# Editing a minibinder against a MarR family regulator

The target is a bacterial DNA-binding transcriptional regulator of the MarR family.

Target sequence: MPTPPPARDPLTPVEERFMRSLTRLLAVLPRKLDADLVRSTGISATDYFVLVHVSEAPEQRMRMSDLAAGAAMSMSGISRVIDRLQKAGLVRRDRSPDDGRGWDAVLTDVGLQELREAWVVHLASARTHIFDHVGELDLDAVADMFQRMADS

Starting binder: SRRELLVEAVKEFLENYRLAFPDNMEDHKEIVDRFLDKVNSGEGPSDDELEQAIKVMLKILPFAVRFILSI

Predicted complex (target, then binder):
Amino acid sequence: MPTPPPARDPLTPVEERFMRSLTRLLAVLPRKLDADLVRSTGISATDYFVLVHVSEAPEQRMRMSDLAAGAAMSMSGISRVIDRLQKAGLVRRDRSPDDGRGWDAVLTDVGLQELREAWVVHLASARTHIFDHVGELDLDAVADMFQRMADS
Amino acid sequence: SRRELLVEAVKEFLENYRLAFPDNMEDHKEIVDRFLDKVNSGEGPSDDELEQAIKVMLKILPFAVRFILSI
């Protein structure tokens, strides 16, 4: 490990608590959002990711290899997810028009409807787990602070 | 210590991400199980075990961010 620069004061106890709380939020928040989706819609976070990205692609069709890369999954992993979504009627497979060997996932009308309902749940979940807790904080000031940290 | 804080942070990420994204984590099961077993037993992970666990976390994190931002 490289030698740190000349010393500044160690973090205070409150600063240490802030850093640990931030790290814990990043670890825990996705689980809370997934749990709300599953409970209210039966759609997991991974299902939601696939539906969103296919819906935004031209002709609501996306190559399975692109979905695998975006989801950080193997091709066999994405195939299992697509099988589950196809069994539920939310997507179908089609041959890729530009690659005779590849497959696309194509959003069905039922899949689009389910995605729209899930989006409402996901937005409400974000309000519950994030924005309902901000109280009197000035969100513009907090956003400016985060921007300064990122740009430093 | 700094390493101990990192190990605990990685543990918490992987425990929660395995619950949140089981499909995405399945291909990494052996790496994650080995790491968590070493932390939970009190033995502690080797440097290699920690490095591999961090690589899994870093591979999944962008997907998690995209999921959160899909509002």
């Amino acid at each position: 490990m490289p030698t740190p620069p000349p010393a500044r004061d160690p973090l205070t106890p409150v600063e240490e608590r802030f850093m640990r709380s931030l790290t814990r939020l990043l670890a825990v928040l996705p689980r809370k959002l997934d749990a709300d989706l599953v409970r209210s819609t039966g759609i997991s976070a991974t299902d939601y990711f696939v539906l969103v990205h296919v819906s935004e692609a031209p002709e609501q069709r996306m190559r399975m290899s692109d979905l695998a890369a975006g989801a950080a999954m193997s091709m066999s992993g994405i195939s299992r997810v697509i099988d589950r979504l196809q069994k539920a009627g939310l997507v179908r497979r089609d041959r890729s028009p530009d690659d005779g060997r590849g497959w696309d996932a194509v959003l069905t009308d039922v899949g689009l409807q389910e995605l729209r309902e899930a989006w409402v749940v996901h937005l409400a979940s974000a309000r519950t787990h994030i924005f309902d807790h901000v109280g009197e904080l000035d969100l513009d000031a907090v956003a400016d602070m985060f921007q300064r940290m990122a740009d430093s | 210590s700094r390493r101990e804080l990192l190990v605990e942070a990685v543990k918490e990420f992987l425990e929660n991400y395995r619950l949140a994204f089981p499909d995405n984590m399945e291909d990494h099961k052996e790496i994650v199980d080995r790491f968590l077993d070493k932390v939970n037993s009190g033995e502690g992970p080797s440097d290699d075990e920690l490095e591999q666990a961090i690589k899994v976390m870093l591979k999944i994190l962008p997907f998690a961010v995209r999921f959160i931002l899909s509002i």

Every structure and binding outcome here is a prediction from a modeled interface, not a measurement.

## Alanine 9 to histidine, phenylalanine 21 to leucine, phenylalanine 67 to leucine, isoleucine 68 to histidine

In binder helix 3, Phe67 nestles among the target's Leu33, Leu37, Ala45, Tyr48 and His122. Binder Ile68 and loop residue Phe21 meet target Pro30, while Ala9 grazes target Thr23. What happens when all four change?

The mutant ranks far lower than the starting design, which remains the incumbent. No reliable complex emerges, perhaps because two lost rings and a polar histidine spoil the hydrophobic fit.

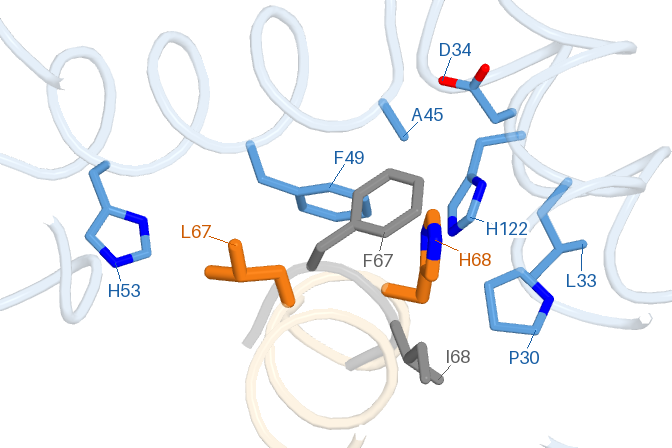
Phenylalanine 67 to leucine and isoleucine 68 to histidine near target Pro30, Leu33 and His122, with old side chains gray, new ones orange and target residues blue. In every panel, a dashed line is a polar contact in that particular model; the text goes by what most predictions agree on, which may be fewer bonds.

## Asparagine 16 to phenylalanine, alanine 20 to valine

On binder helix 1, Asn16 hydrogen-bonds to target Arg31, and Ala20 rests against target Pro30 and Arg31. Would more hydrophobic bulk suit this patch?

The pair is expected to hurt. Val20 reaches target Asp34, but Phe16 offers no hydrogen bond and binder Leu19 loses target Arg31. Those losses may outweigh the added packing.

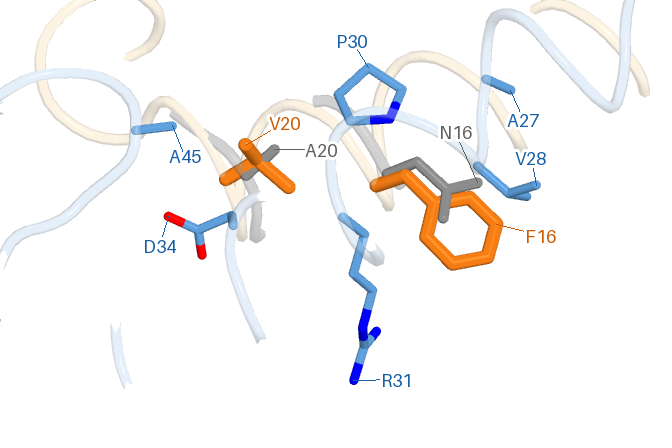
Asparagine 16 to phenylalanine and alanine 20 to valine near target Arg31 and Asp34.

## Leucine 5 to asparagine, asparagine 16 to phenylalanine, tyrosine 17 to leucine, phenylalanine 67 to serine

Binder Leu5 only brushes target Arg20, whereas Asn16 and Tyr17 hydrogen-bond to target Arg31 and Leu26, and Phe67 fills its pocket. How does the binder take these edits?

It becomes a far poorer predicted binder, with no dependable placement. Small, polar serine probably leaves the pocket empty, though the other edits may contribute.

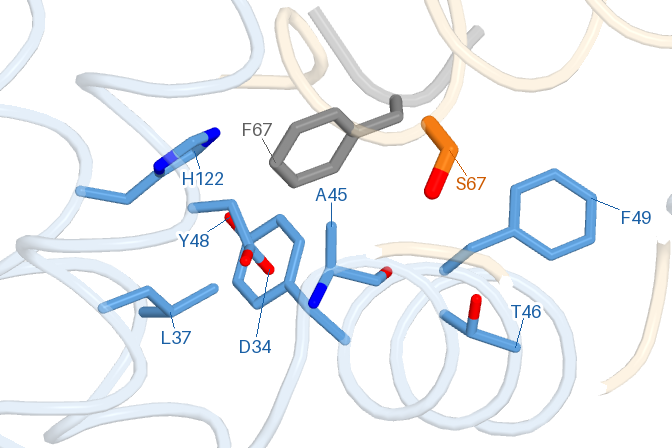
Phenylalanine 67 to serine near target Leu37, Tyr48 and His122.

## Tyrosine 17 to lysine, leucine 19 to lysine

In binder helix 1, Tyr17 lies on target Ala27 and Pro30, and Leu19 leans on target Arg31. Can lysines do these jobs?

This mutant ranks far lower, and its position on the target is uncertain. Positive charges near target Arg31, together with the missing ring, are a plausible cause.

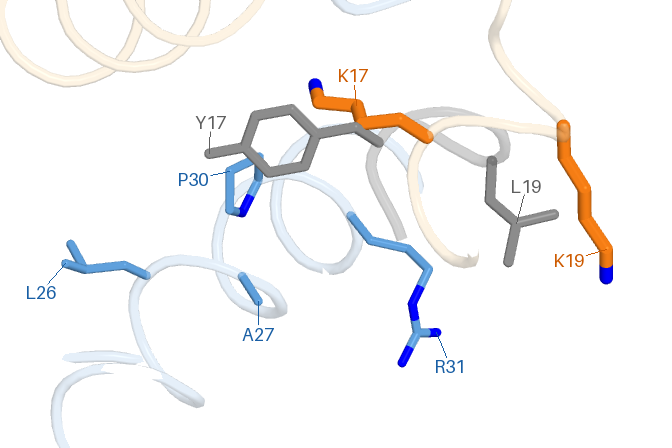
Tyrosine 17 to lysine and leucine 19 to lysine, overlaid on the incumbent's pose near target Pro30 and Arg31.

## Lysine 59 to tyrosine, phenylalanine 67 to tryptophan, isoleucine 71 to leucine

Binder Lys59 skims target Ala72, Phe67 occupies the pocket, and terminal Ile71 touches target Leu123. What do more aromatic bulk and a reshaped tip bring?

They are expected to hurt greatly, and no convincing complex forms. Tryptophan may be too large for the pocket, although that edit is not isolated.

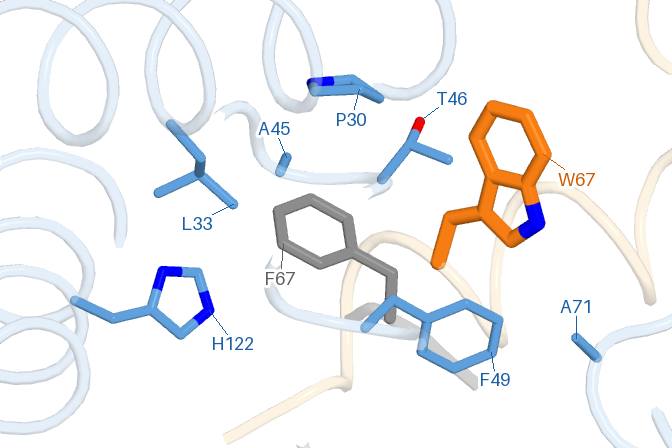
Phenylalanine 67 to tryptophan near target Leu33, Ala45 and His122.

## Alanine 9 to tryptophan, phenylalanine 13 to aspartate, alanine 20 to arginine, glutamate 26 to leucine

Binder Phe13 covers target Leu26 and Ala27, and Ala20 adjoins target Arg31. Binder Ala9 and Glu26 make only glancing contact. How does this reshuffling of size and charge fare?

It ranks far lower, without a trustworthy bound structure. Aspartate on a nonpolar patch and arginine beside another arginine could both be costly.

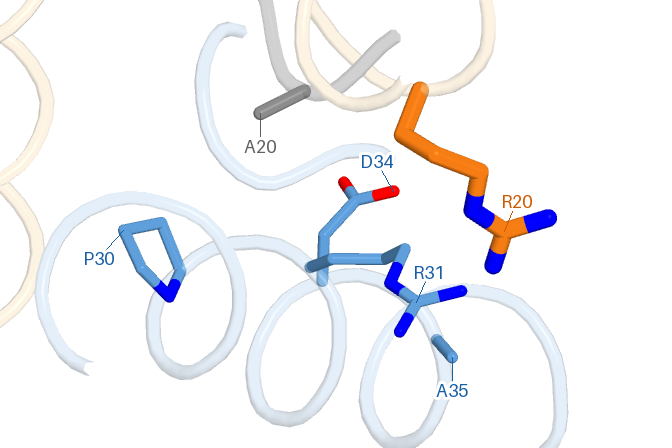
Alanine 20 to arginine near target Arg31 and Asp34.

## Asparagine 24 to valine, arginine 66 to glutamine

Asn24, on binder helix 2, hydrogen-bonds to target Thr46 and the Ala71 backbone. Binder Arg66, on helix 3, touches target Phe49 and bonds to His53. What follows from replacing both?

The mutant is a better predicted binder and becomes the incumbent. Val24 keeps contact with target Met73 but loses the hydrogen bonds, while Gln66 retains arginine's partners. The contacts do not explain the gain; removing a positive charge might.

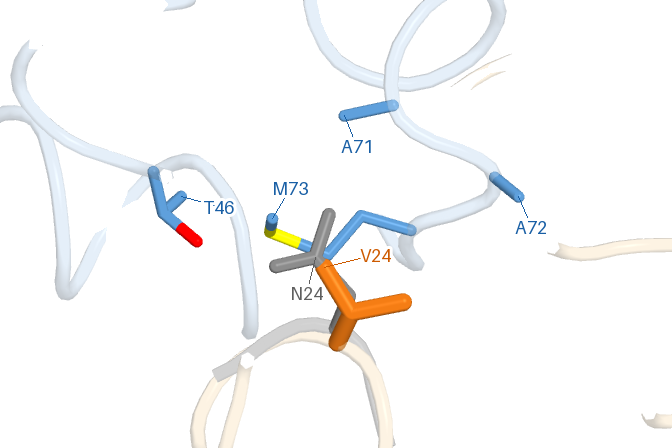
Asparagine 24 to valine near target Thr46, Ala71 and Met73.

## Tyrosine 17 to methionine, leucine 19 to methionine

Binder Tyr17 bonds to the target's Leu26 backbone, and Leu19 meets target Arg31. Can flexible, nonpolar methionines stand in?

The ranking is about level, so the incumbent stays. The hydrogen bond disappears but both positions keep their packing, suggesting that nonpolar coverage matters more here.

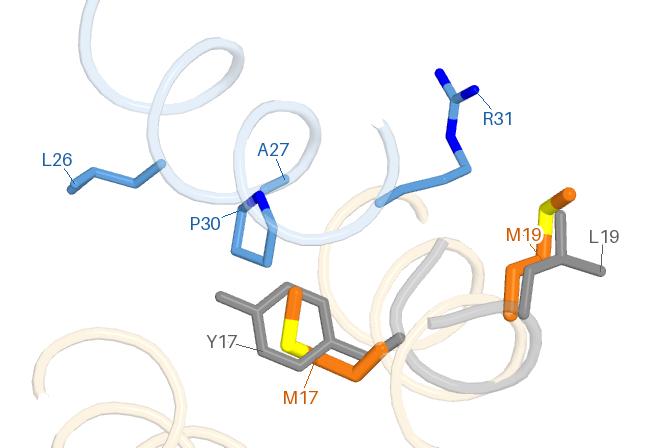
Tyrosine 17 to methionine and leucine 19 to methionine near target Leu26, Pro30 and Arg31.

## Leucine 5 to phenylalanine, valine 24 to glutamine, serine 70 to leucine, isoleucine 71 to valine

Binder Leu5 grazes target Arg20, and Val24 touches target Met73. In the binder's tail, Ser70 meets target Tyr48 and Val52, and Ile71 meets target Leu123 and Ala126. Where do these scattered edits lead?

Together they are expected to help, and all carry forward. Phe5 settles on target Arg20, Gln24 restores the bonds to target Thr46 and Ala71, Leu70 adds target Phe49, and Val71's backbone bonds to target Trp119. Any of these could contribute.

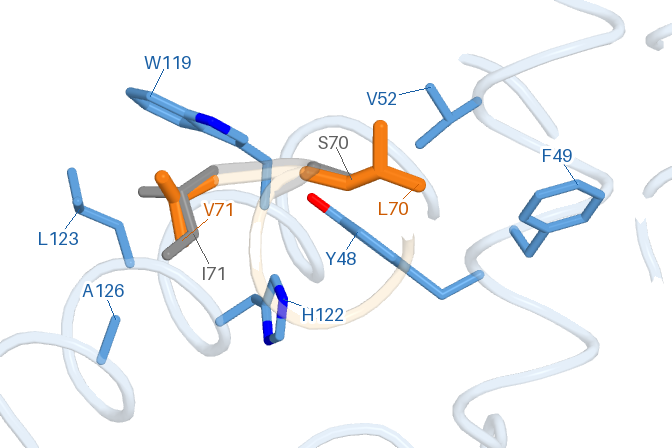
Serine 70 to leucine and isoleucine 71 to valine near target Phe49, Trp119 and Leu123.

## Phenylalanine 5 to leucine, phenylalanine 63 to histidine, phenylalanine 67 to tryptophan

Binder Phe5 contacts target Arg20. Phe63, one helical turn from the pocket-filling Phe67, lies against target Thr46, Phe49 and Ala71. Are these phenylalanines replaceable?

The mutant ranks far lower. Leu5 lets go, His63 trades target Phe49 for backbone bonds to Ala71 and Ala72, and Trp67 loses target Leu37, Tyr48 and His122. Helix 3 seems to lose its hydrophobic seat.

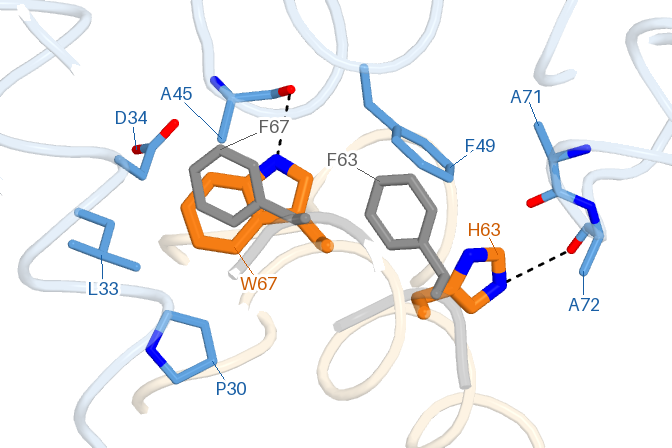
Phenylalanine 63 to histidine and phenylalanine 67 to tryptophan near target Leu33, Phe49 and Ala71.

## Asparagine 16 to threonine, glutamate 26 to lysine, phenylalanine 63 to lysine

Binder Asn16 bonds to target Arg31, Glu26 brushes target Arg80, and Phe63 covers target Phe49. Will a threonine and two lysines serve?

The result is a far poorer predicted binder with no well-defined placement. Lysine probably suits neither the aromatic patch nor the neighborhood of target Arg80.

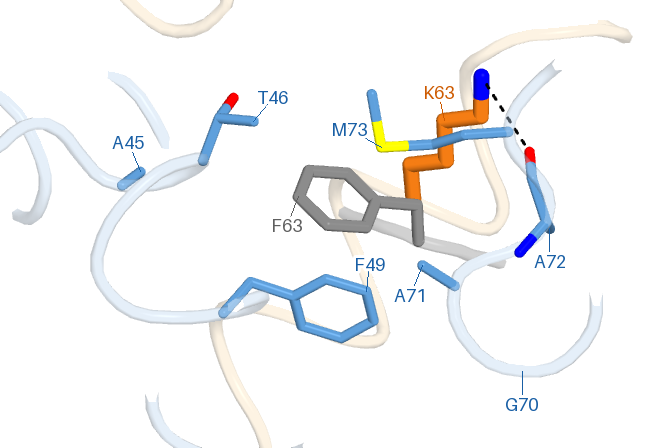
Phenylalanine 63 to lysine near target Thr46, Phe49 and Ala71.

## Alanine 20 to arginine, aspartate 23 to asparagine, glutamine 66 to methionine

Binder Ala20 now touches target Arg31 and Asp34, Asp23 on helix 2 forms a salt bridge with target Arg84, and Gln66 meets target Phe49. What does shifting the charges do?

It is expected to hurt greatly. Arg20 gains a salt bridge to target Asp34, but Asn23 loses target Arg84, Met66 hardly engages, and binder Phe13 and Leu19 shed contacts. Arginine's bulk may displace helix 1.

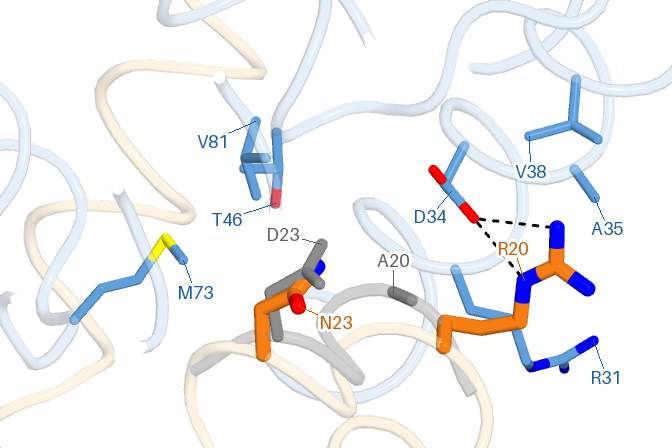
Alanine 20 to arginine and aspartate 23 to asparagine near target Asp34, Met73 and Val81.

## Leucine 19 to methionine, leucine 70 to tyrosine

Binder Leu19 rests on target Arg31, and Leu70 on target Tyr48, Phe49 and Val52. Does a ring belong among these aromatic neighbors?

This mutant ranks lower. Met19 keeps its contact, while Tyr70 bonds to target His53 but stops packing against Tyr48. Since Met19 appears in an earlier neutral pair, tyrosine is the likelier cause.

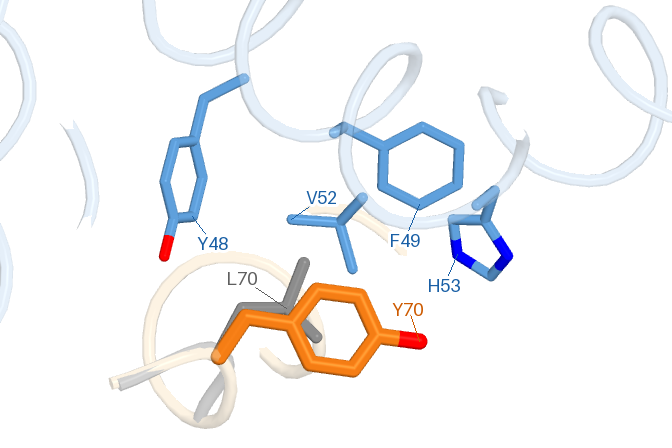
Leucine 70 to tyrosine near target Tyr48, Phe49 and His53.

## Alanine 9 to serine, aspartate 27 to tyrosine, lysine 59 to glutamate, leucine 70 to isoleucine

Binder Asp27, on helix 2, hydrogen-bonds to the backbone and side chain of target Ser74. Binder Leu70 touches target Phe49, while the binder's Ala9 and Lys59 are peripheral. How does this combination compare?

It is a poorer predicted binder. Tyr27 finds no stable partner, and Ile70 loses target Phe49 while adding a backbone bond to His122. Both losses may matter; the peripheral positions stay peripheral.

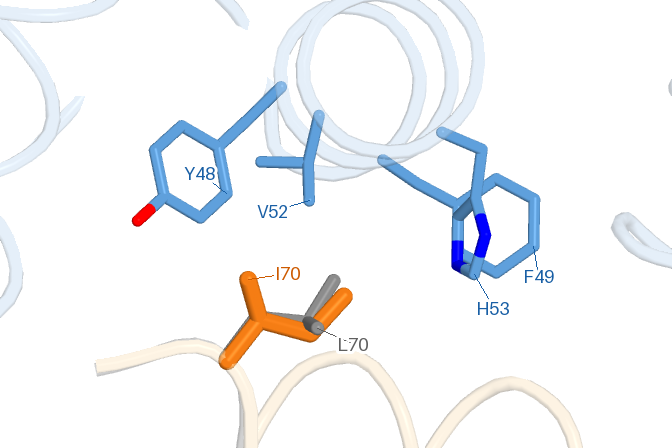
Leucine 70 to isoleucine near target Tyr48, Phe49 and Val52.

## Phenylalanine 13 to alanine, alanine 20 to arginine, phenylalanine 67 to asparagine

Binder Phe13 spans target Thr23, Leu26 and Ala27, Ala20 adjoins target Asp34, and Phe67 holds the pocket. Can an arginine make up for two rings?

The mutant ranks far lower and cannot be placed with confidence. Stripping hydrophobic anchors from two helices is the likely reason, with arginine possibly adding strain.

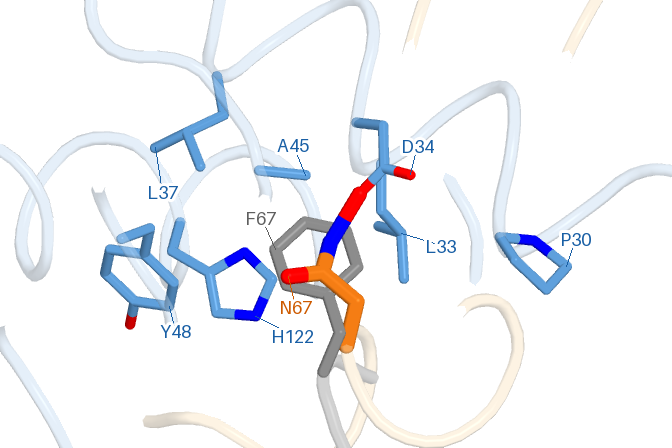
Phenylalanine 67 to asparagine near target Leu33, Leu37 and Tyr48.

## Phenylalanine 13 to tyrosine, aspartate 23 to valine, phenylalanine 63 to tryptophan

Binder Phe13 and Phe63 cover target Leu26 and Phe49 respectively, and Asp23 pairs with target Arg84. What if the rings grow and the charge goes?

These edits are expected to hurt greatly. Both rings keep their partners, and Val23 touches target Met73, Gly77 and Val81. The missing salt bridge is a reasonable suspect, though ring crowding remains possible.

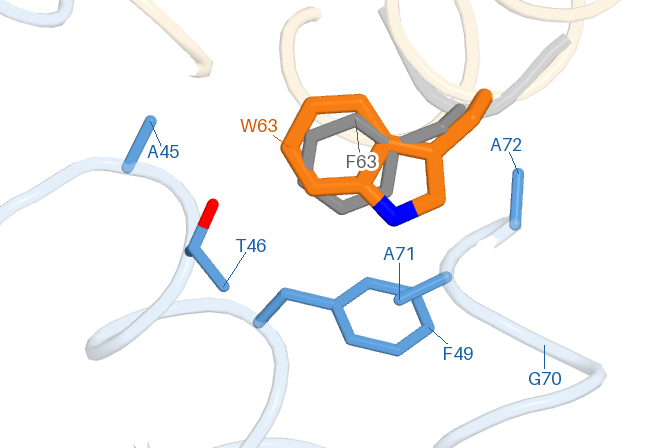
Phenylalanine 63 to tryptophan near target Ala45, Phe49 and Ala71.

## Glutamate 12 to aspartate, glutamine 66 to lysine

Glu12, on binder helix 1, forms a salt bridge with target Arg24, and Gln66 lies on target Phe49. Do a shorter acid and a new positive charge matter?

The ranking hardly moves, and the incumbent stays. Asp12 preserves the bridge, and Lys66 bonds to the target's Gly70 backbone. Contacts lost by binder Phe13 and Ala20 may offset any gain.

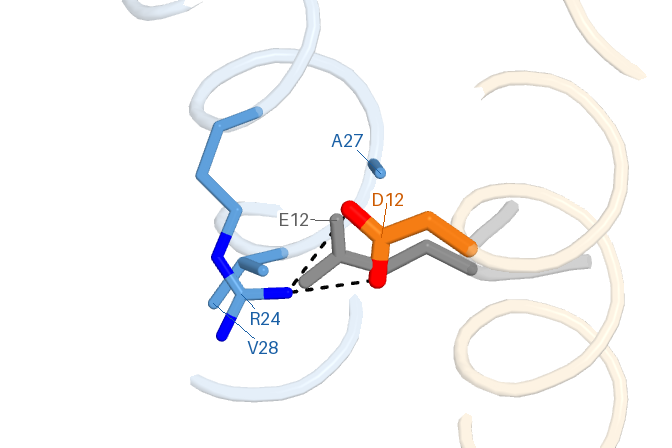
Glutamate 12 to aspartate near target Arg24, Ala27 and Val28.

## Glutamate 12 to aspartate, valine 65 to leucine, glutamine 66 to glutamate

Binder Glu12 again starts paired with target Arg24, and Gln66 with target Phe49. Val65, on binder helix 3, has no lasting target contact. What if position 66 turns acidic instead?

This mutant ranks higher and becomes the incumbent. Asp12 keeps the bridge, Leu65 grazes target Leu26, and Glu66 hydrogen-bonds to target His53. Because the previous mutant shares Asp12, the difference points to Glu66, Leu65 or both.

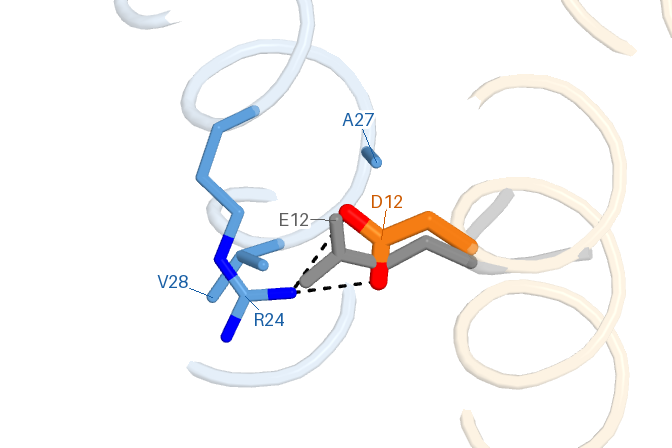
Glutamate 12 to aspartate beside target Arg24, Ala27 and Val28.

## The resulting design and what the target favors

The last mutant is the best overall, a far better predicted binder than the start. It carries Phe5, Asp12, Gln24, Leu65, Glu66, Leu70 and Val71.

Final binder: SRREFLVEAVKDFLENYRLAFPDQMEDHKEIVDRFLDKVNSGEGPSDDELEQAIKVMLKILPFALEFILLV

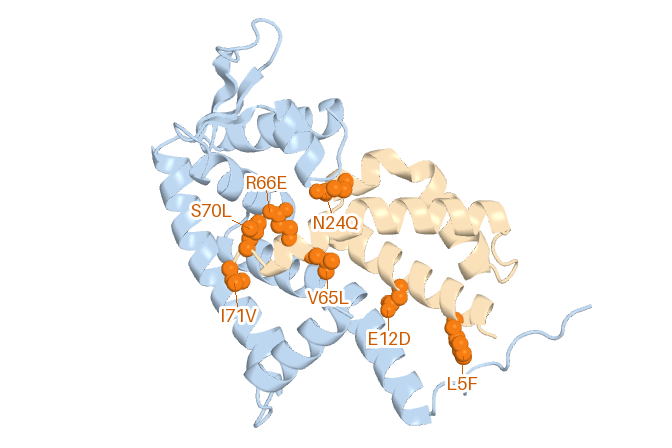
The final complex, with the target pale blue, the binder pale orange and side chains that differ from the start as orange spheres.

The predictions favor a hydrophobic core of binder contacts: Phe67 in the pocket lined by target Leu33, Leu37 and Tyr48, Phe63 and Leu70 on target Phe49, and Phe13 on target Leu26. Binder positions 17 and 19 appear to need nonpolar surface, and position 20 a small side chain.

Around that core, they favor matched polar groups on the binder: an acid at 12 for target Arg24, Asn16 for target Arg31, Asp23 for target Arg84, Gln24 for target Thr46, Asp27 for target Ser74, and Glu66 for target His53.

They disfavor resizing binder Phe67, placing charges on nonpolar patches, adding bulk at position 20, and removing the acids at 23 and 27. Since every mutant combines edits, each single-position preference remains an inference.